# Shaping a nanobody against a SelT/SelW/SelH family protein

The starting design is a 125-residue nanobody modelled against a SelT/SelW/SelH family protein from a Planctomycetota bacterium, holding on mainly through its CDR3 loop. All structures and binding outcomes here come from computation, and none has been measured.

Target sequence, possibly a single domain: MQTLTSKLESKRDRIASPGPGALQRDKPPVSIEYCVPGNYERIATALAEAIEASLGESPELVPSRDGVFEVSVHGRVVFSKRACSRFPDQEEIFYHLRQL

Starting nanobody, numbered sequentially rather than by an antibody scheme: QVQLVESGGGLVQAGGSLRLSCAASGRTSIIKTMGWFRQAPGKEREFVAAIRWSDGSTYYADSVKGRFTISRDNAKNTVYLQMNSLKPEDTAVYYCAASRFRYRGPLTENFLDYWGQGTQVTVSS

In CDR3, Arg102 and Arg104 form backbone hydrogen bonds with the target's strand residue Leu61, while Phe101, Tyr103 and Phe111 pack against that strand, the neighboring helix or both. The nanobody's Lys32 and Arg100 form salt bridges with the target's Glu52 and Glu49 respectively, and its Arg52 and Arg104 both pair with Glu60.

Each variant makes two swaps in the nanobody and is compared with the baseline, the best design so far.

## 1. R52N and F111E

What follows from R52N in CDR2 and F111E in CDR3?

Prediction: Binding is much weaker, and no reliable pose emerges. Neutral asparagine cannot keep Arg52's salt bridge to the target's Glu60. Phe111 packs against the target's Glu41 and Arg42, so a glutamate there may also meet repulsion from Glu41.

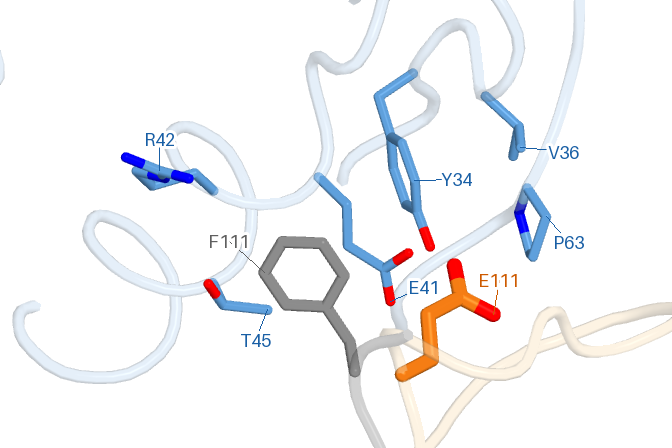
F111E, laid onto the baseline pose near the target's Glu41 and Arg42, with the old side chain gray, the new one orange and target residues blue. Throughout, dashed lines are the polar contacts of just the one model drawn; the text follows the consensus of the predictions, so the two can differ.

## 2. Y103D and F111K

How does CDR3 fare with charges in place of two aromatic rings?

Prediction: The variant binds far more weakly and has no dependable pose. Tyr103 hydrogen-bonds to the target's Glu41 and covers Leu61 and Pro63, a nonpolar surface that probably suits aspartate poorly. Phe111's ring is lost too.

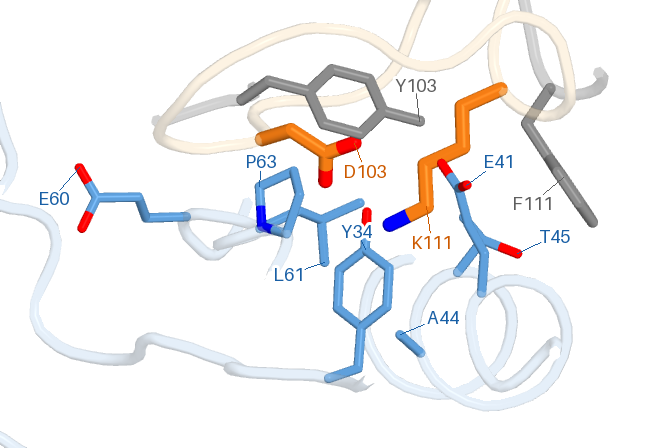
Y103D and F111K, laid onto the baseline pose near the target's Glu41, Leu61 and Pro63.

## 3. R100Y and F101P

What do these adjacent CDR3 swaps do?

Prediction: They weaken binding greatly, leaving the pose uncertain. Tyrosine lacks the charge that pairs Arg100 with the target's Glu49. Proline restricts the backbone and is unlikely to match Phe101's reach across the target's Thr45, Ala48, Glu49 and Leu61.

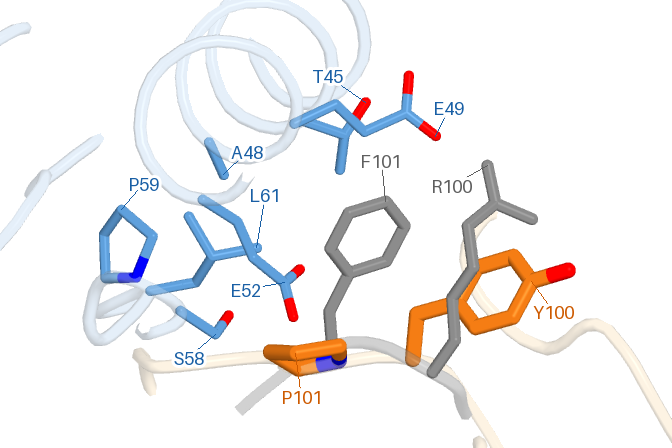
R100Y and F101P, laid onto the baseline pose near the target's Ala48, Glu49 and Leu61.

## 4. S57V and Y103D

What if Y103D is paired with S57V in CDR2?

Prediction: Much weaker binding results, with no trustworthy pose. Ser57 has no steady contact to lose, so suspicion falls on Asp103, which would put a negative charge near the target's Glu41. Neither swap is tested alone, however.

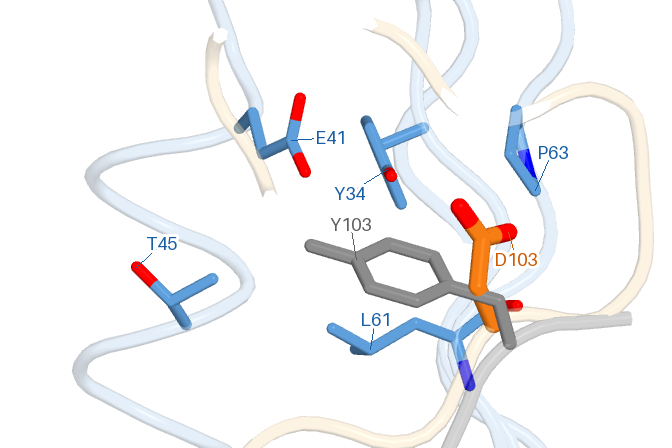
Y103D, laid onto the baseline pose near the target's Glu41, Leu61 and Pro63.

## 5. Y103F and L107P

How does CDR3 respond to losing a hydroxyl and gaining a proline?

Prediction: Binding is stronger, and both swaps enter the baseline. Phe103 gives up tyrosine's contacts with the target's Glu41 but still covers Leu61 and Pro63, suggesting that the ring matters more than the hydroxyl. Position 107 has no steady contact before or after, though proline may stiffen the loop.

The pose shifts: Arg100 gains a salt bridge to the target's Glu52, and Phe101 leaves Thr45 and reaches Ser58 and Pro59. The nanobody's Lys32 loses its contacts with Glu52 and Ser58. Neither swap can be credited separately.

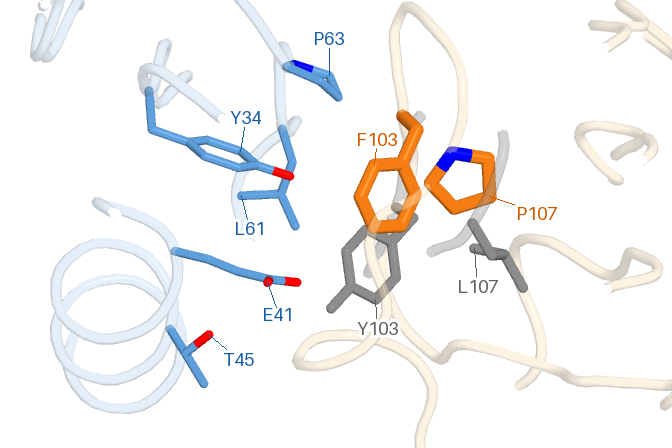
Y103F and L107P, with the target's Glu41, Leu61 and Pro63.

## 6. P106D and E109S

Where do these two CDR3 swaps lead?

Prediction: To far weaker binding. Asp106, like proline, only grazes the target's Pro63, while Ser109 loses Glu109's backbone hydrogen bond to Glu41. The pose shifts, and Lys32, Arg100 and Phe101 largely return to their starting contacts. A change in loop shape may be responsible.

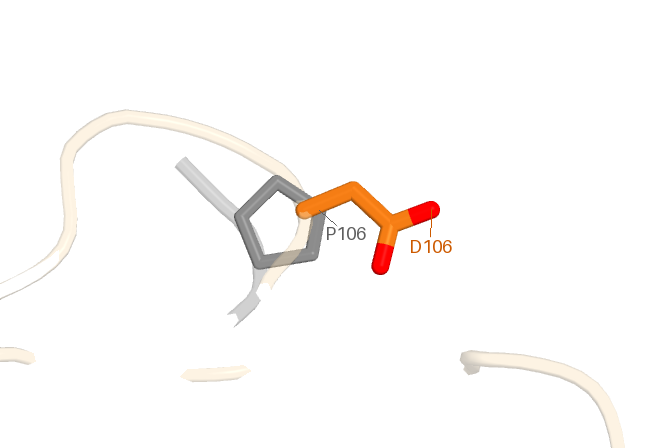
P106D, with no target residue close enough to be drawn.

## 7. P106R and F111Y

What happens when CDR3 takes P106R and F111Y?

Prediction: Binding weakens sharply, and the model finds no convincing pose. Phe111 now nestles among the target's Tyr34, Glu41, Ala44, Thr45 and Leu61, where an added hydroxyl may fit badly. Pro106 hardly meets the target, but its rigidity may support the loop.

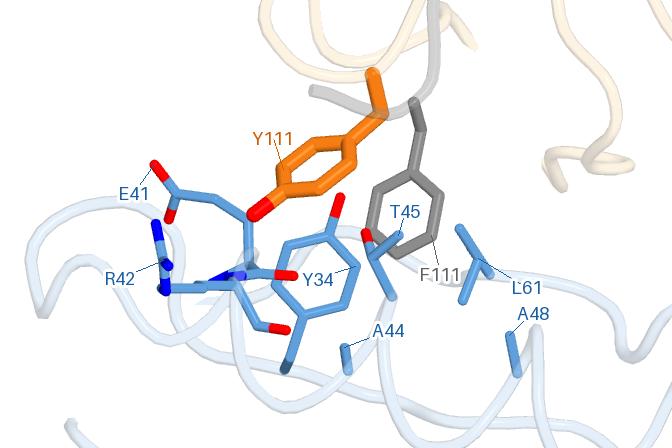
F111Y, with the target's Tyr34, Ala44, Thr45 and Leu61.

## 8. F101M and R102F

What comes of moving phenylalanine one place along CDR3?

Prediction: The variant is a much weaker binder with no settled pose. Flexible methionine replaces a ring resting on the target's Ala48, Ser58, Pro59 and Leu61. Arg102 packs against the target's Asp26 and Pro28, and phenylalanine cannot reproduce its salt bridge or side-chain hydrogen bond to Asp26.

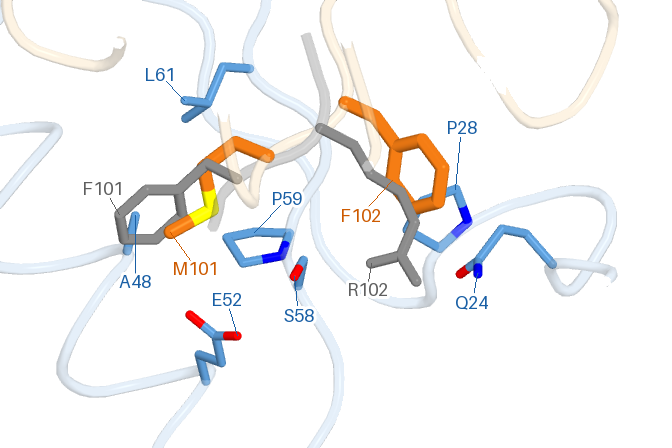
F101M and R102F, with the target's Pro28, Ala48, Pro59 and Leu61.

## 9. D55T and P106L

How do D55T in CDR2 and P106L in CDR3 affect binding?

Prediction: It becomes far weaker. In a shifted pose, the previously unengaged position 55 packs against the target's Asp26, and Arg52 gains a salt bridge and hydrogen bond there. Leu106 still only brushes the target's Pro63, which Thr108 no longer contacts. These changes do not explain so large a drop, though losing Pro106 again hints at loop shape.

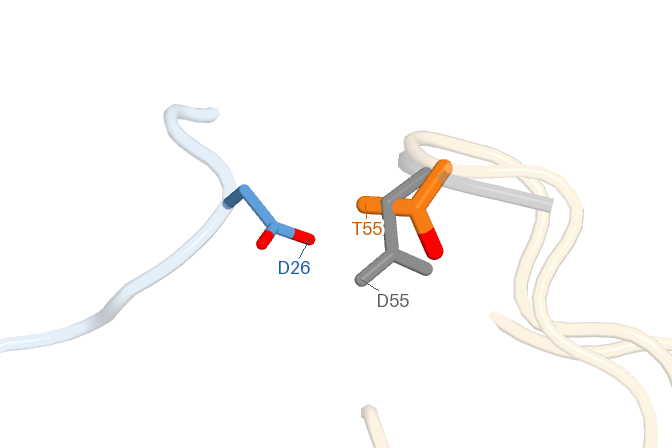
D55T beside the target's Asp26, with the old binder laid onto the new pose.

## 10. N110G and F111E

What is the effect of these neighboring CDR3 swaps?

Prediction: Binding is weaker. The nanobody adopts a different pose, in which Gly110 lacks Asn110's packing and backbone hydrogen bond with the target's Glu41. Glu111 forms a salt bridge with the target's Arg42, apparently too little here to offset leaving the phenylalanine's pocket.

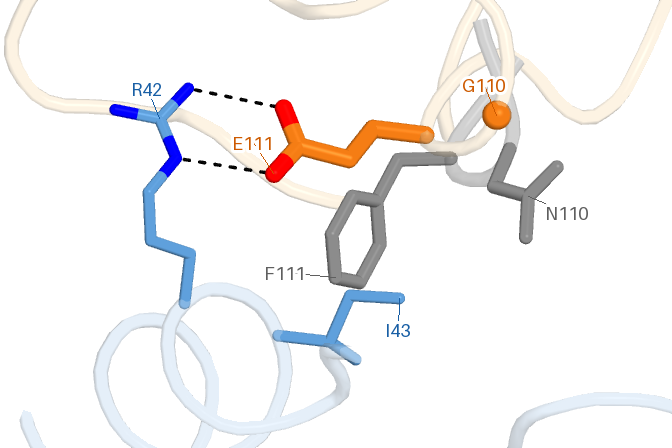
N110G and F111E near the target's Arg42 and Ile43, with the old binder laid onto the new pose.

## 11. R102N and R104K

What if two CDR3 arginines become asparagine and lysine?

Prediction: The swaps give weaker binding. Both positions keep their backbone hydrogen bonds to the target's Leu61, but Asn102 loses the contacts with Asp26 and Pro28. Lys104 still packs on the target's Glu60 and Val62, yet lacks the salt bridge to Glu60. Arginine's long reach and broad charged tip probably suit these acidic partners better.

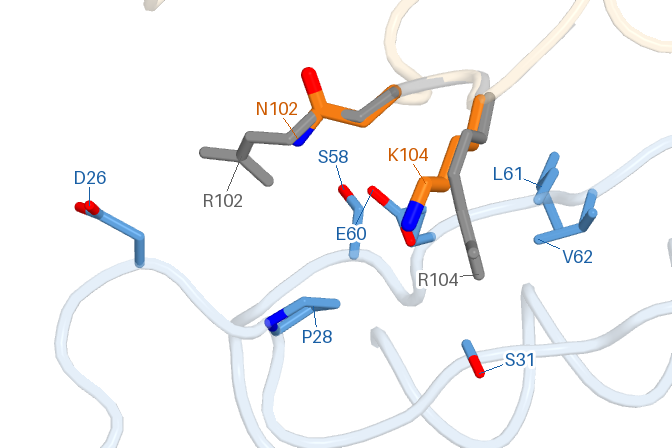
R102N and R104K, with the target's Asp26, Glu60, Leu61 and Val62.

## 12. R52I and N110G

What does R52I in CDR2 do alongside N110G in CDR3?

Prediction: The pair makes binding stronger and is carried into the baseline. Ile52 has no steady contact, and Arg102 takes over Arg52's salt bridge to the target's Glu60. Gly110 loses asparagine's packing but keeps the backbone hydrogen bond to the target's Glu41. Less crowding of positive charge around Glu60 may help, as may glycine's backbone freedom, but their effects cannot be separated.

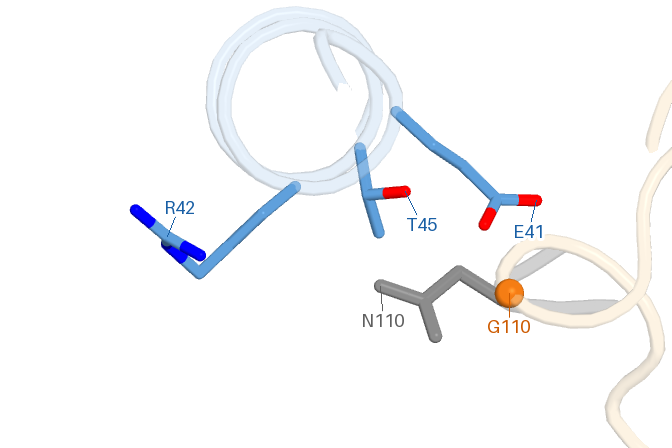
N110G, with the target's Glu41, Arg42 and Thr45.

## 13. R100Y and F111M

How does the new baseline respond to these CDR3 swaps?

Prediction: With much weaker binding and an unresolved pose. Tyrosine cannot make Arg100's salt bridges to the target's Glu49 and Glu52. Methionine is hydrophobic but may fill Phe111's pocket, which now includes the target's Ala48, less well than a flat ring.

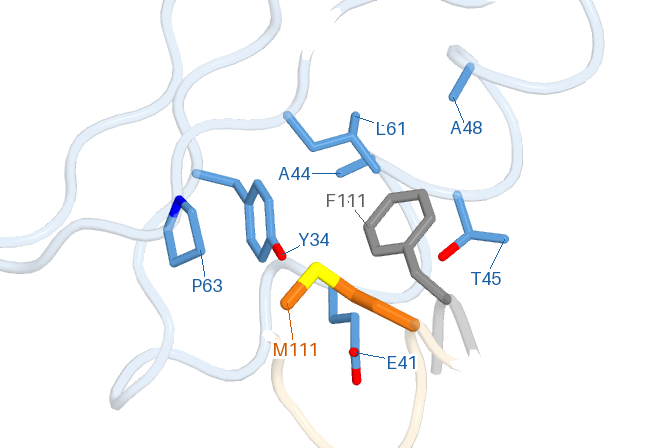
F111M, laid onto the baseline pose near the target's Tyr34, Ala44, Ala48 and Leu61.

## 14. S29F and F111E

What if F111E comes with S29F in CDR1?

Prediction: Binding is about the same, so the baseline stays. In a different pose, Glu111 leaves the pocket, packs against the target's Arg42 and Ile43 and forms a salt bridge with Arg42. Phe29 reaches the target's Glu91, whereas serine has no steady contact. This alternative arrangement may compensate for the lost ring.

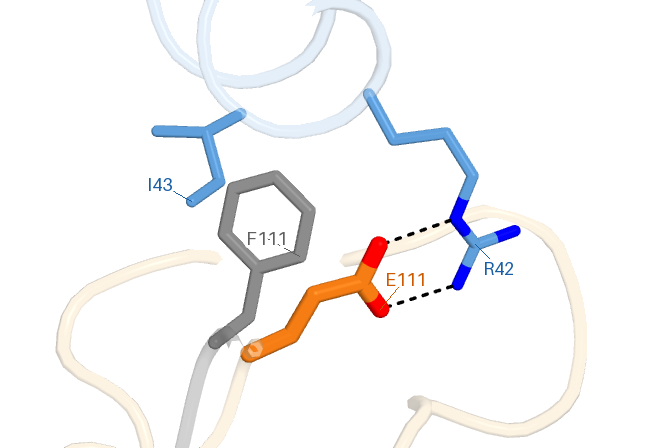
F111E near the target's Arg42 and Ile43, with the old binder laid onto the new pose.

## 15. F101W and T108I

How do two bulkier CDR3 side chains fare?

Prediction: Far weaker binding follows, without a credible pose. Tryptophan may be too large for Phe101's place between the target's Ala48 and Pro59. Thr108 packs on the target's Val36 and hydrogen-bonds to Tyr34 and Glu41, and isoleucine has no hydroxyl for such bonds.

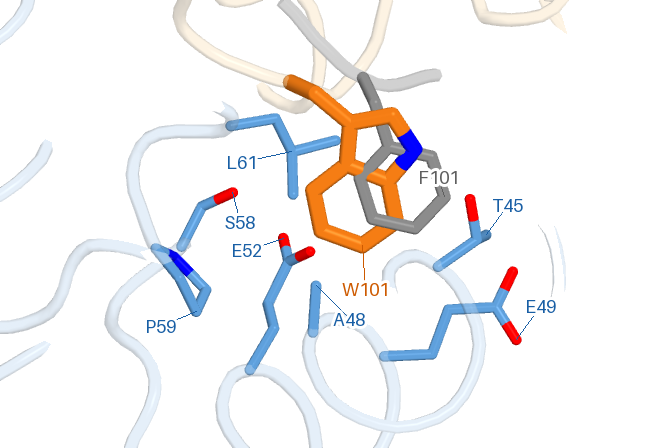
F101W, with the target's Ala48, Ser58, Pro59 and Leu61.

## 16. T108G and F111E

And if F111E is combined with T108G in CDR3?

Prediction: This variant binds more weakly. Glu111 again pairs with the target's Arg42 in a different pose. Gly108 only skims Arg42, and threonine's contacts with Tyr34, Val36 and Glu41 are gone along with the ring's packing.

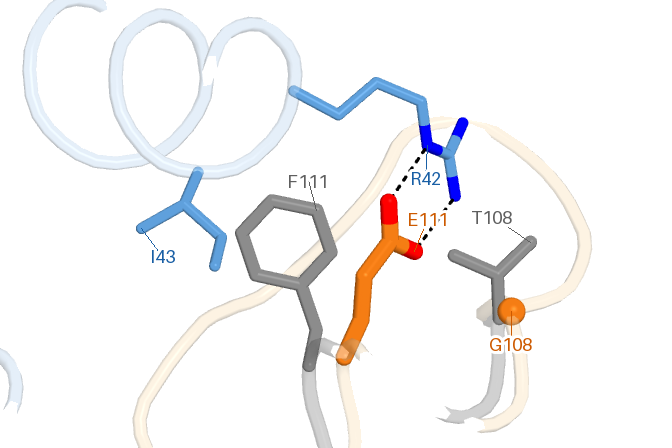
T108G and F111E near the target's Arg42 and Ile43, with the old binder laid onto the new pose.

## 17. F101H and F111Y

What happens when two CDR3 rings become more polar?

Prediction: Binding weakens. His101 hydrogen-bonds to the target's Glu49 and packs on Thr45 and Leu61, but loses Ala48, Ser58 and Pro59. Tyr111 leaves most of the pocket, packing on the target's Glu41 and Arg42 and hydrogen-bonding to Arg42's backbone.

As the pose shifts, Arg100 and Arg102 lose their bridges to the target's Glu52 and Glu60, and Phe103 slips off Pro63. New contacts, including a bridge from Lys32 to Glu52, apparently do not compensate.

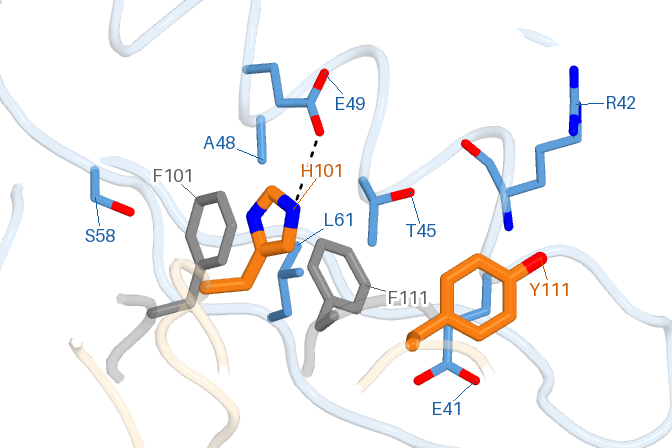
F101H and F111Y, with the target's Glu41, Arg42, Thr45 and Glu49.

## What this target wants

The best design is variant 12, carrying R52I, Y103F, L107P and N110G. Its modelled interface is confident, and its predicted binding is much stronger than the starting design's.

Final sequence: QVQLVESGGGLVQAGGSLRLSCAASGRTSIIKTMGWFRQAPGKEREFVAAIIWSDGSTYYADSVKGRFTISRDNAKNTVYLQMNSLKPEDTAVYYCAASRFRFRGPPTEGFLDYWGQGTQVTVSS

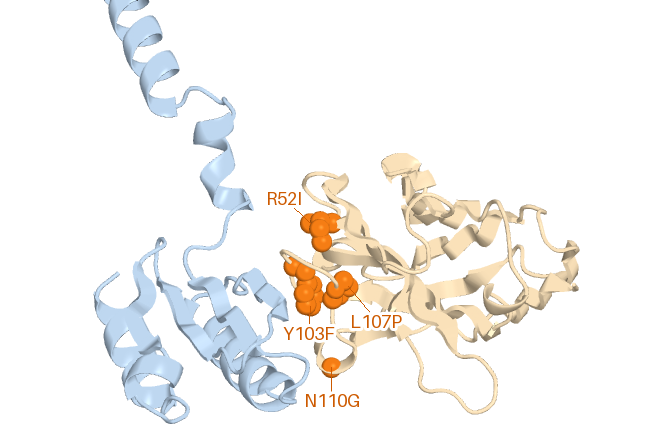
The final complex, with the target pale blue, the nanobody pale orange and side chains that differ from the start as orange spheres.

The predictions favor a CDR3 whose backbone hydrogen-bonds to the target's Leu61 through positions 102 and 104, and to Glu41 through 109 and 110. They favor phenylalanine at 101, 103 and 111, covering the largely nonpolar surface around the target's Leu61. Arginine suits 100, facing the target's Glu49 and Glu52, and also 102 and 104, facing Glu60. Position 108 appears to need threonine's small, hydroxyl-bearing side chain. Pro106 seems worth keeping despite scant contact, as do the accepted Ile52, Pro107 and Gly110.

Since all swaps come in pairs, these preferences are inferences. The predictions generally discourage charged, more polar or differently sized replacements for the three phenylalanines, and the loss of CDR3's interface arginines. Glutamate at 111 at best matches the baseline, and only in another pose. Above all, they suggest avoiding an isolated new polar contact that comes at the cost of the packing around Leu61.